# Designing a minibinder against a bacterial OsmC family protein

The target is a bacterial protein of the OsmC family, and the sequence used here may represent just one domain. Its binding site spans helices, a loop and neighbouring strands.

Target sequence: MITSKITYNGELRTTCEHIRSGDSFKTDAPTDNNGLGQAFSPTDTVATALGSCMLTMMGIKANSLQIDLTDSSVEITKHMAPDPRRIIKIEANLSLPSAISDKHRKILIRIANTCPVLHSLHPDIEKIITFSWVR

The binder is a 74-residue miniprotein that meets the site with two helices and their connecting loop.

Starting binder: GEPTEKQIEELERILSNYDTTAKNMGSVFQAFAETEEKDEDYYEQYSQSYRYFRRQFDYLRERFLEILEEAANN

Structure prediction before any mutation:
């Protein structure tokens, strides 16, 4: 089964459809690469997927531990390099509930740091991952 | 020869990534060490983590040496 279909809409924009669900999102080129920056750029989606993957994997484990991670967040900062134009650094700052015990915090850190998107990223990309237990 | 400014910048970037990778590895393996219940998921995740960090460090070491060799030929 095809995972997704990407359609070029013109003007450096695409529509990305997830075939199984019918859900979709749009991309736009960033302003520093001929676009209007009005949606995620393609490389923004790569960097954002890291944050989404970490929270998803943590959520799966939290359910088995009967911990509620609702409203946890991750702030992603993407850094690009030229020649070739590529992602060279991703900063991921996670904000998680303060009520989580030290024992469970360590389990969740382990899970976040073994998520499949993280393991799929090129080793040349520096990944700075910070956990804050402040919510 | 002498390294160019671009080569020095790349070496510094690789060292920064090496340091960050080591910090991440410390965090991950400290979490494994403090886990009391070691089931089958534990051992699978441990093995995956070890291989992941081996790949990161191998790449960074090889890239660092490659740039040094290029600079020596300047």
């Amino acid at each position: 089964m095809i995972t997704s279909k990407i359609t070029y809409n013109g003007e450096l924009r695409t529509t990305c459809e997830h075939i199984r669900s019918g859900d979709s999102f749009k991309t736009d080129a960033p302003t520093d690469n001929n676009g209007l920056g009005q949606a995620f750029s393609p490389t923004d989606t790569v960097a954002t997927a890291l944050g989404s993957c970490m929270l998803t994997m943590m959520g799966i484990k939290a359910n088995s531990l009967q911990i509620d991670l609702t409203d946890s967040s991750v702030e992603i900062t993407k850094h690009m390099a030229p020649d070739p134009r590529r992602i060279i650094k991703i900063e991921a700052n996670l904000s998680l509930p303060s009520a989580i015990s030290d024992k469970h915090r360590k389990i969740l850190i382990r899970i976040a740091n073994t998520c499949p998107v993280l393991h799929s990223l090129h080793p040349d990309i520096e990944k700075i991952i910070t956990f804050s237990w402040v919510r | 020869g002498e390294p160019t400014e671009k080569q020095i910048e790349e070496l510094e970037r690789i060292l920064s990534n090496y340091d960050t990778t080591a910090k991440n590895m410390g965090s991950v393996f400290q979490a494994f060490a403090e886990t009391e219940e070691k089931d089958e998921d534990y051992y699978e995740q441990y093995s995956q983590s070890y291989r992941y960090f081996r790949r990161q460090f191998d790449y960074l070491r090889e890239r660092f040496l490659e740039i040094l060799e290029e600079a020596a030929n300047n």

Every structure and binding effect here is computed, and nothing has been measured. Each mutant is made from, and compared with, the best design so far, called the template. Changes are always in the binder.

## The face of helix 2

Problem: Is R55Q predicted to favour binding or disfavour it?

Solution: Neither, it seems. Arg55, on helix 2, only grazes target His119, and glutamine makes no lasting contact. Binder Ala31 also loses touch with target Arg110. The arginine apparently contributes little here, and the template stays.

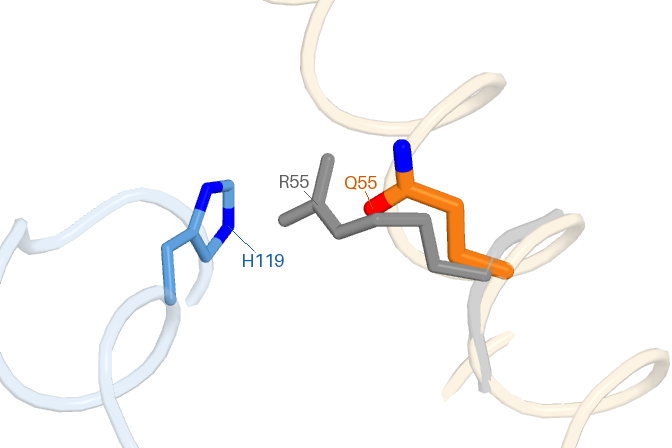
R55Q beside target His119, with the old side chain gray, the new one orange and the target blue. The close-ups each come from a single predicted structure, whose polar contacts are dashed; the discussion ignores those that don't recur across predictions.

Problem: Tell me whether Q48M+Q56E affects predicted binding.

Solution: It doesn't appear to. On helix 2, Gln48 hardly reaches target His119, whereas methionine rests against it and Thr114. Glu56 keeps the glutamine's contact with target Pro123 and adds a salt bridge to Lys127. Binder Arg55 now also lies near that lysine, and repulsion may offset the gains. Neither change is kept.

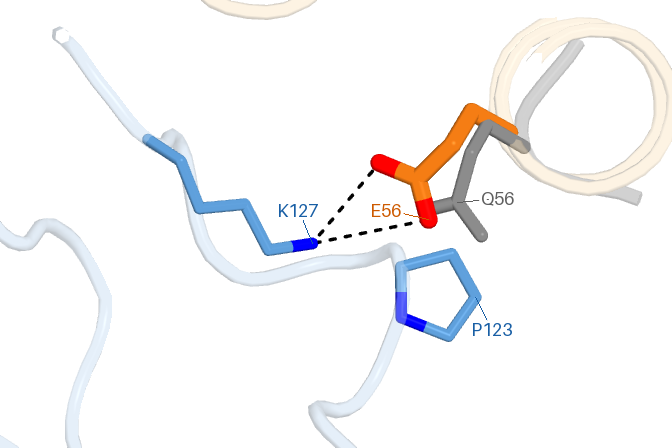
Q56E with target Pro123 and Lys127.

## Around target Arg110

Problem: How does T35S+Q45E compare with the template in predicted affinity?

Solution: It outperforms the template. In the loop, Ser35 preserves the threonine's hydrogen bond to target Arg110. On helix 2, Glu45 replaces the glutamine's hydrogen bond to Arg110 with salt bridges to target Lys61 and Arg110, and lies against Ile111 and Thr114. Binder Asp41 also pairs with Lys61, while binder Ser49 and Phe53 engage target Asn113. An acid plausibly suits this positive patch, but the changes are not tested apart. Both enter the template.

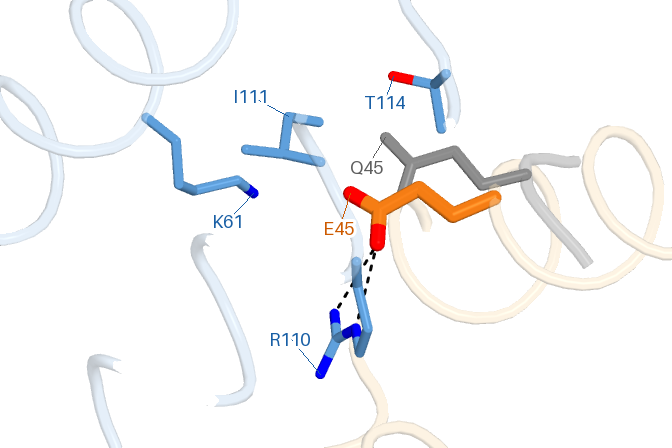
Q45E with target Lys61, Arg110, Ile111 and Thr114.

Problem: Does the model suggest that E37R favours binding or disfavours it?

Solution: It strongly disfavours it. Glu37, in the loop, only brushes target Arg110, but arginine brings a positive charge close to both Arg110 and Lys61. Binder Ser35 loses its hydrogen bond to Arg110, and binder Asp41 its salt bridge to Lys61. Repulsion is the likely cause, and the change is dropped.

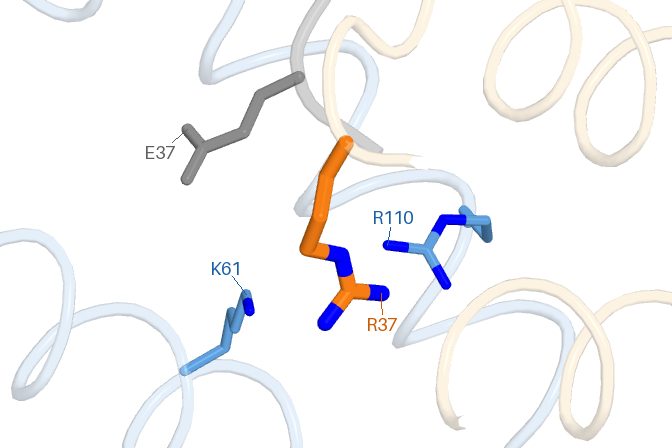
E37R near target Lys61 and Arg110.

Problem: Tell me whether F32E is expected to affect binding.

Solution: It seems to: predicted binding weakens. Phe32, late in helix 1, lies against target Arg110. Glutamate touches the arginine too, but forms no salt bridge with it. Binder Glu36 gains one with target Lys103, while the bonds from binder Ser35 and Asp41 disappear. An aromatic face may suit the arginine's flat, charged end better than an acid does here. Phe32 stays.

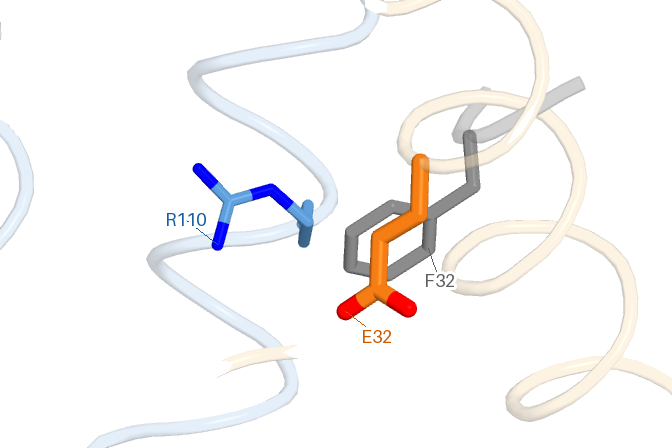
F32E against target Arg110.

Problem: How does E45N compare with the template in modelled affinity?

Solution: It matches the template closely. Asparagine keeps the contact with target Thr114 but gives up Ile111 and the salt bridges to Lys61 and Arg110. Binder Asp39 takes over those bridges, and binder Glu37 pairs with target Lys103. Glu45 is therefore replaceable, perhaps because neighbouring acids can compensate. It remains in the template.

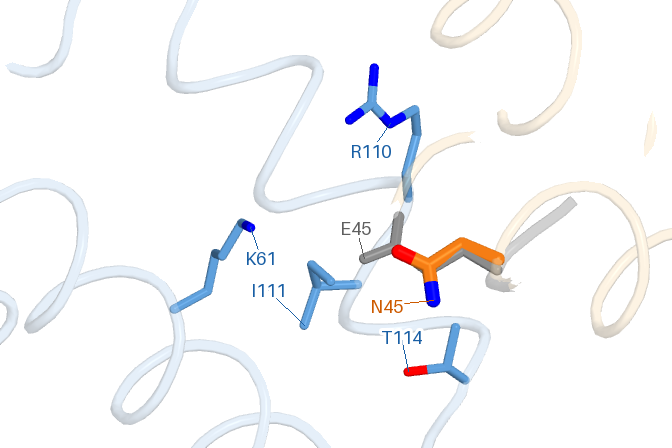
E45N with target Lys61, Arg110, Ile111 and Thr114.

## Aromatic residues along helix 2

Problem: In the prediction, does Y59H favour binding or disfavour it?

Solution: Neither, apparently. Tyr59 sits against His122, Pro123 and Asp124 in the target's loop. Histidine loses His122, keeps the others and hydrogen-bonds to Asp124. A smaller polar ring seems a fair exchange, and the template is unchanged.

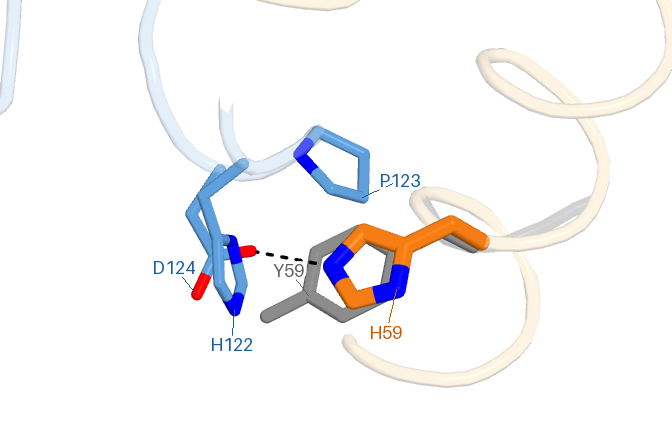
Y59H with target His122, Pro123 and Asp124.

Problem: Tell me whether Y42Q alters computed binding.

Solution: It seems to: computed binding weakens. Tyr42 leans on target Arg110, while glutamine finds no stable partner. Binder Val28 and Tyr46 gain contact with the arginine, but binder Phe32 and Ser35 lose it, and the Asp41 bridge to target Lys61 breaks. The tyrosine probably helps hold Arg110 in place, and it is retained.

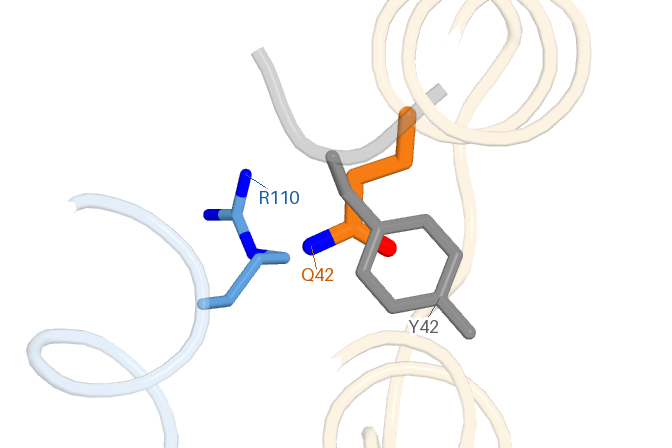
Y42Q beside target Arg110.

## Helix 1 and its neighbours

Problem: How does N17M compare with the template in expected affinity?

Solution: It falls far short. Asn17, on helix 1, hydrogen-bonds to the backbone of target Pro123 and Asp124 and touches Glu126. Methionine contacts Asp124 and Glu126 but cannot supply those bonds, which probably leaves backbone groups without a partner. Asn17 stays.

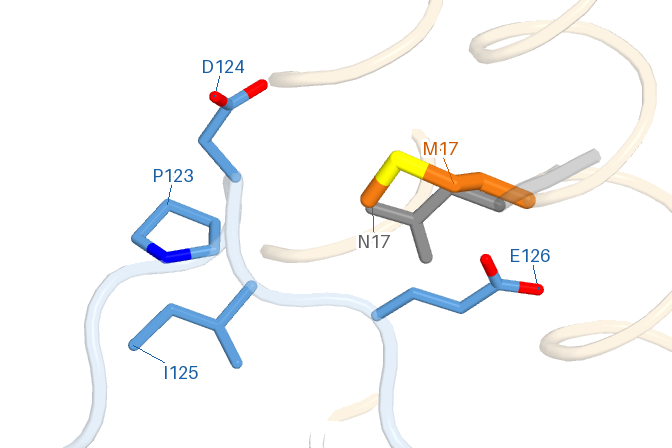
N17M with target Pro123, Asp124, Ile125 and Glu126.

Problem: Is S16D+Y52N computed to favour binding or disfavour it?

Solution: It disfavours it heavily. Ser16, on helix 1, hydrogen-bonds to target Glu126, which aspartate scarcely contacts. Tyr52, on helix 2, covers target Leu118 and His119. Asparagine touches and hydrogen-bonds to His119 but leaves the leucine. An acid facing an acid, the lost hydrophobic contact, or both could be responsible. Neither change is kept.

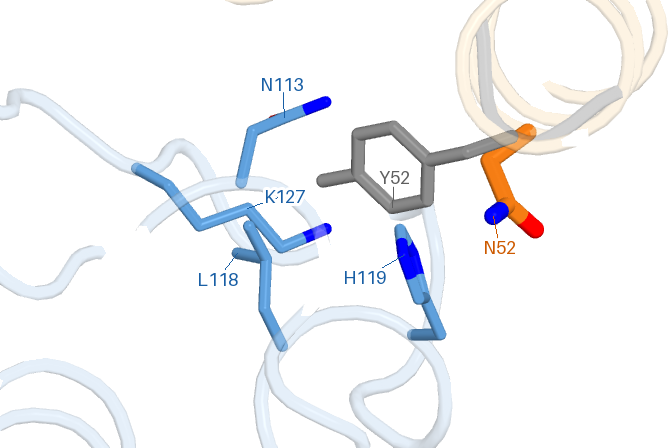
Y52N with target Asn113, Leu118, His119 and Lys127.

Problem: Tell me whether S27T affects modelled binding.

Solution: It seems to: modelled binding improves. Ser27, on helix 1, hardly reaches target Ile109, whereas threonine nestles against it. The added methyl group probably fills a small hydrophobic gap. Binder Gln48 also gains contact with target Thr114, while binder Ala31 loses Arg110. Thr27 joins the template.

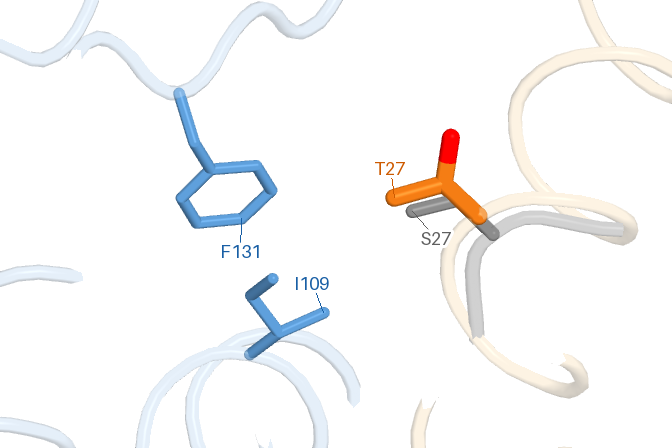
S27T with target Ile109 and Phe131.

Problem: Where does A31W stand against the template in predicted affinity?

Solution: It falls well below it. Ala31, a helical turn beyond Thr27, fits against target Lys106 and Ile109. Tryptophan touches Lys106 and Arg110 but loses Ile109. Binder Glu34 comes away from Lys106, and the bonds from binder Ser35 and Asp41 vanish. The ring is probably too bulky for this spot, and alanine stays.

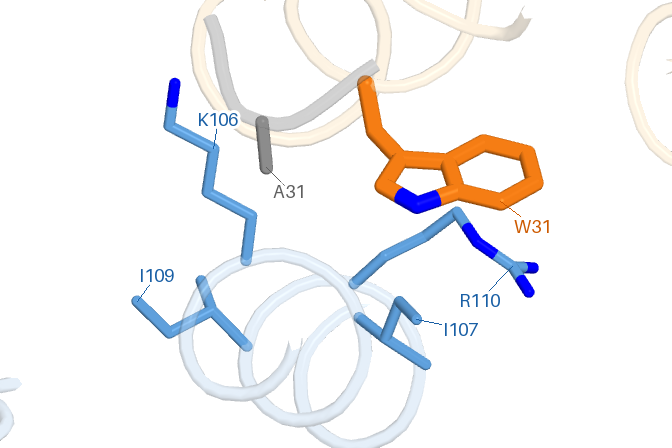
A31W with target Lys106, Ile107, Ile109 and Arg110.

Problem: Is F32L expected to favour binding or disfavour it?

Solution: It strongly disfavours it. Leucine still touches target Arg110, so the contacts alone do not explain the drop. Since glutamate also does worse here, the flat aromatic ring probably matters more than hydrophobicity alone. Phe32 is retained.

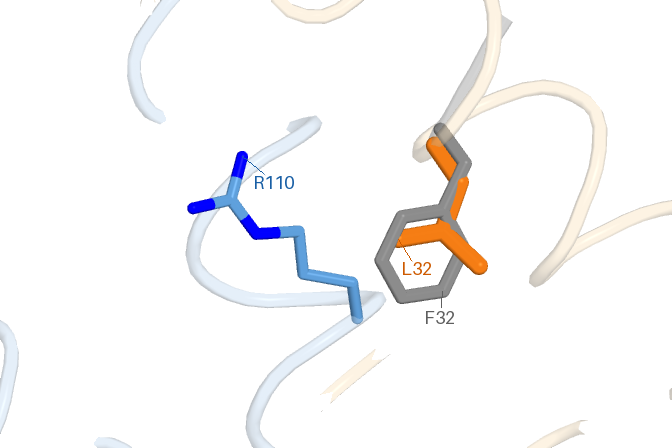
F32L against target Arg110.

## Across both helices

Problem: Tell me whether R55H makes a difference to predicted binding.

Solution: It doesn't appear to. In this template, Arg55 hydrogen-bonds to the backbone of target His119. Histidine trades that bond for contact with target Pro123, and binder Thr27 reaches target Phe131. As with glutamine, the position seems tolerant. The template stays.

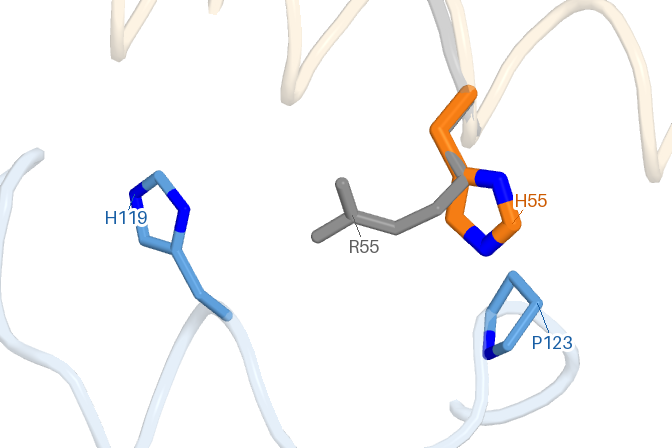
R55H with target His119 and Pro123.

Problem: How does N17K compare with the template in computed affinity?

Solution: It falls far short. Lysine keeps the hydrogen bond to the backbone of target Asp124, adds a salt bridge to its side chain and touches Glu126. However, it loses the bond to the Pro123 backbone, as methionine does. The short asparagine amide seems to fit this loop in a way that an extra charge cannot replace. Asn17 remains.

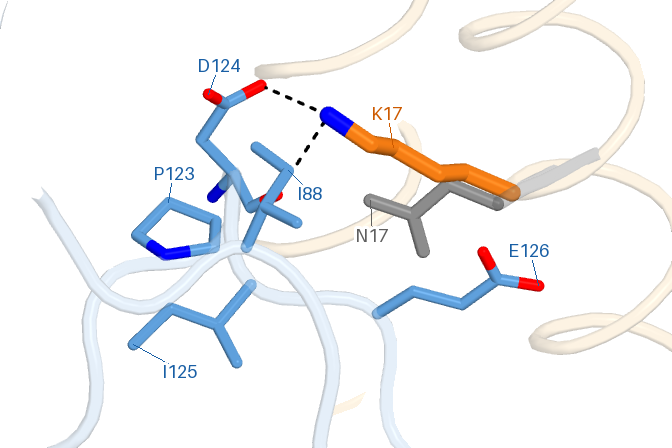
N17K with target Ile88, Pro123, Asp124, Ile125 and Glu126.

Problem: Is E34Q+R55A predicted to favour binding or disfavour it?

Solution: It disfavours it. At the end of helix 1, Gln34 touches target Lys106 as glutamate does, but without the complementary charge. Ala55 loses the arginine's bond to the target His119 backbone and makes no lasting contact. The tolerance of position 55 casts suspicion on E34Q, but alanine is much smaller than the other replacements, and neither change is tested alone. Both are dropped.

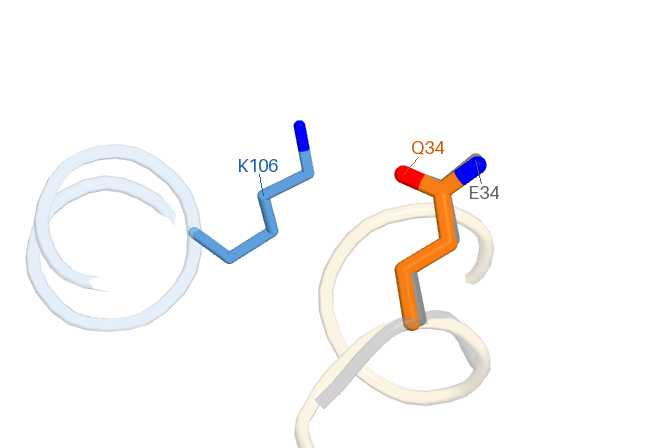
E34Q beside target Lys106.

## What the target wants

The best design carries S27T+T35S+Q45E. It is predicted to bind far better than the starting binder, and its interface is modelled with confidence.

Final binder: GEPTEKQIEELERILSNYDTTAKNMGTVFQAFAESEEKDEDYYEEYSQSYRYFRRQFDYLRERFLEILEEAANN

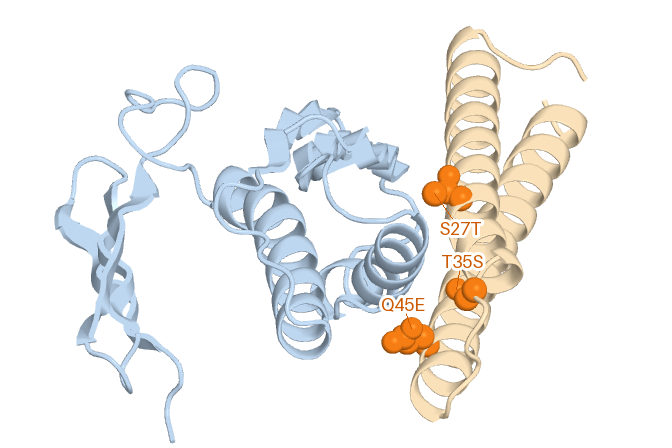
The final complex, with the target pale blue, the binder pale orange and the side chains that differ from the start as orange spheres.

Around target Arg110 and Lys61, the predictions favour aromatic rings at binder positions 32 and 42, with acids nearby. Ser35 and Glu45 help as a pair, although asparagine serves about as well at 45. A positive charge at 37 is strongly disfavoured.

Against target Ile109, they favour small, close-fitting side chains: threonine at binder position 27, and alanine rather than tryptophan at 31.

At the backbone of target Pro123 and Asp124, they favour asparagine at binder position 17 over the longer methionine or lysine. Binder Ser16, facing target Glu126, and Tyr52, covering target Leu118 and His119, are worth keeping, though they are only tested together.

Binder positions 55 and 59 tolerate some polar replacements, and Q48M+Q56E is roughly neutral, but E34Q+R55A is best avoided. Overall, the predictions favour preserving the backbone hydrogen bonds and the rings around Arg110, and an added salt bridge is no guarantee of a gain.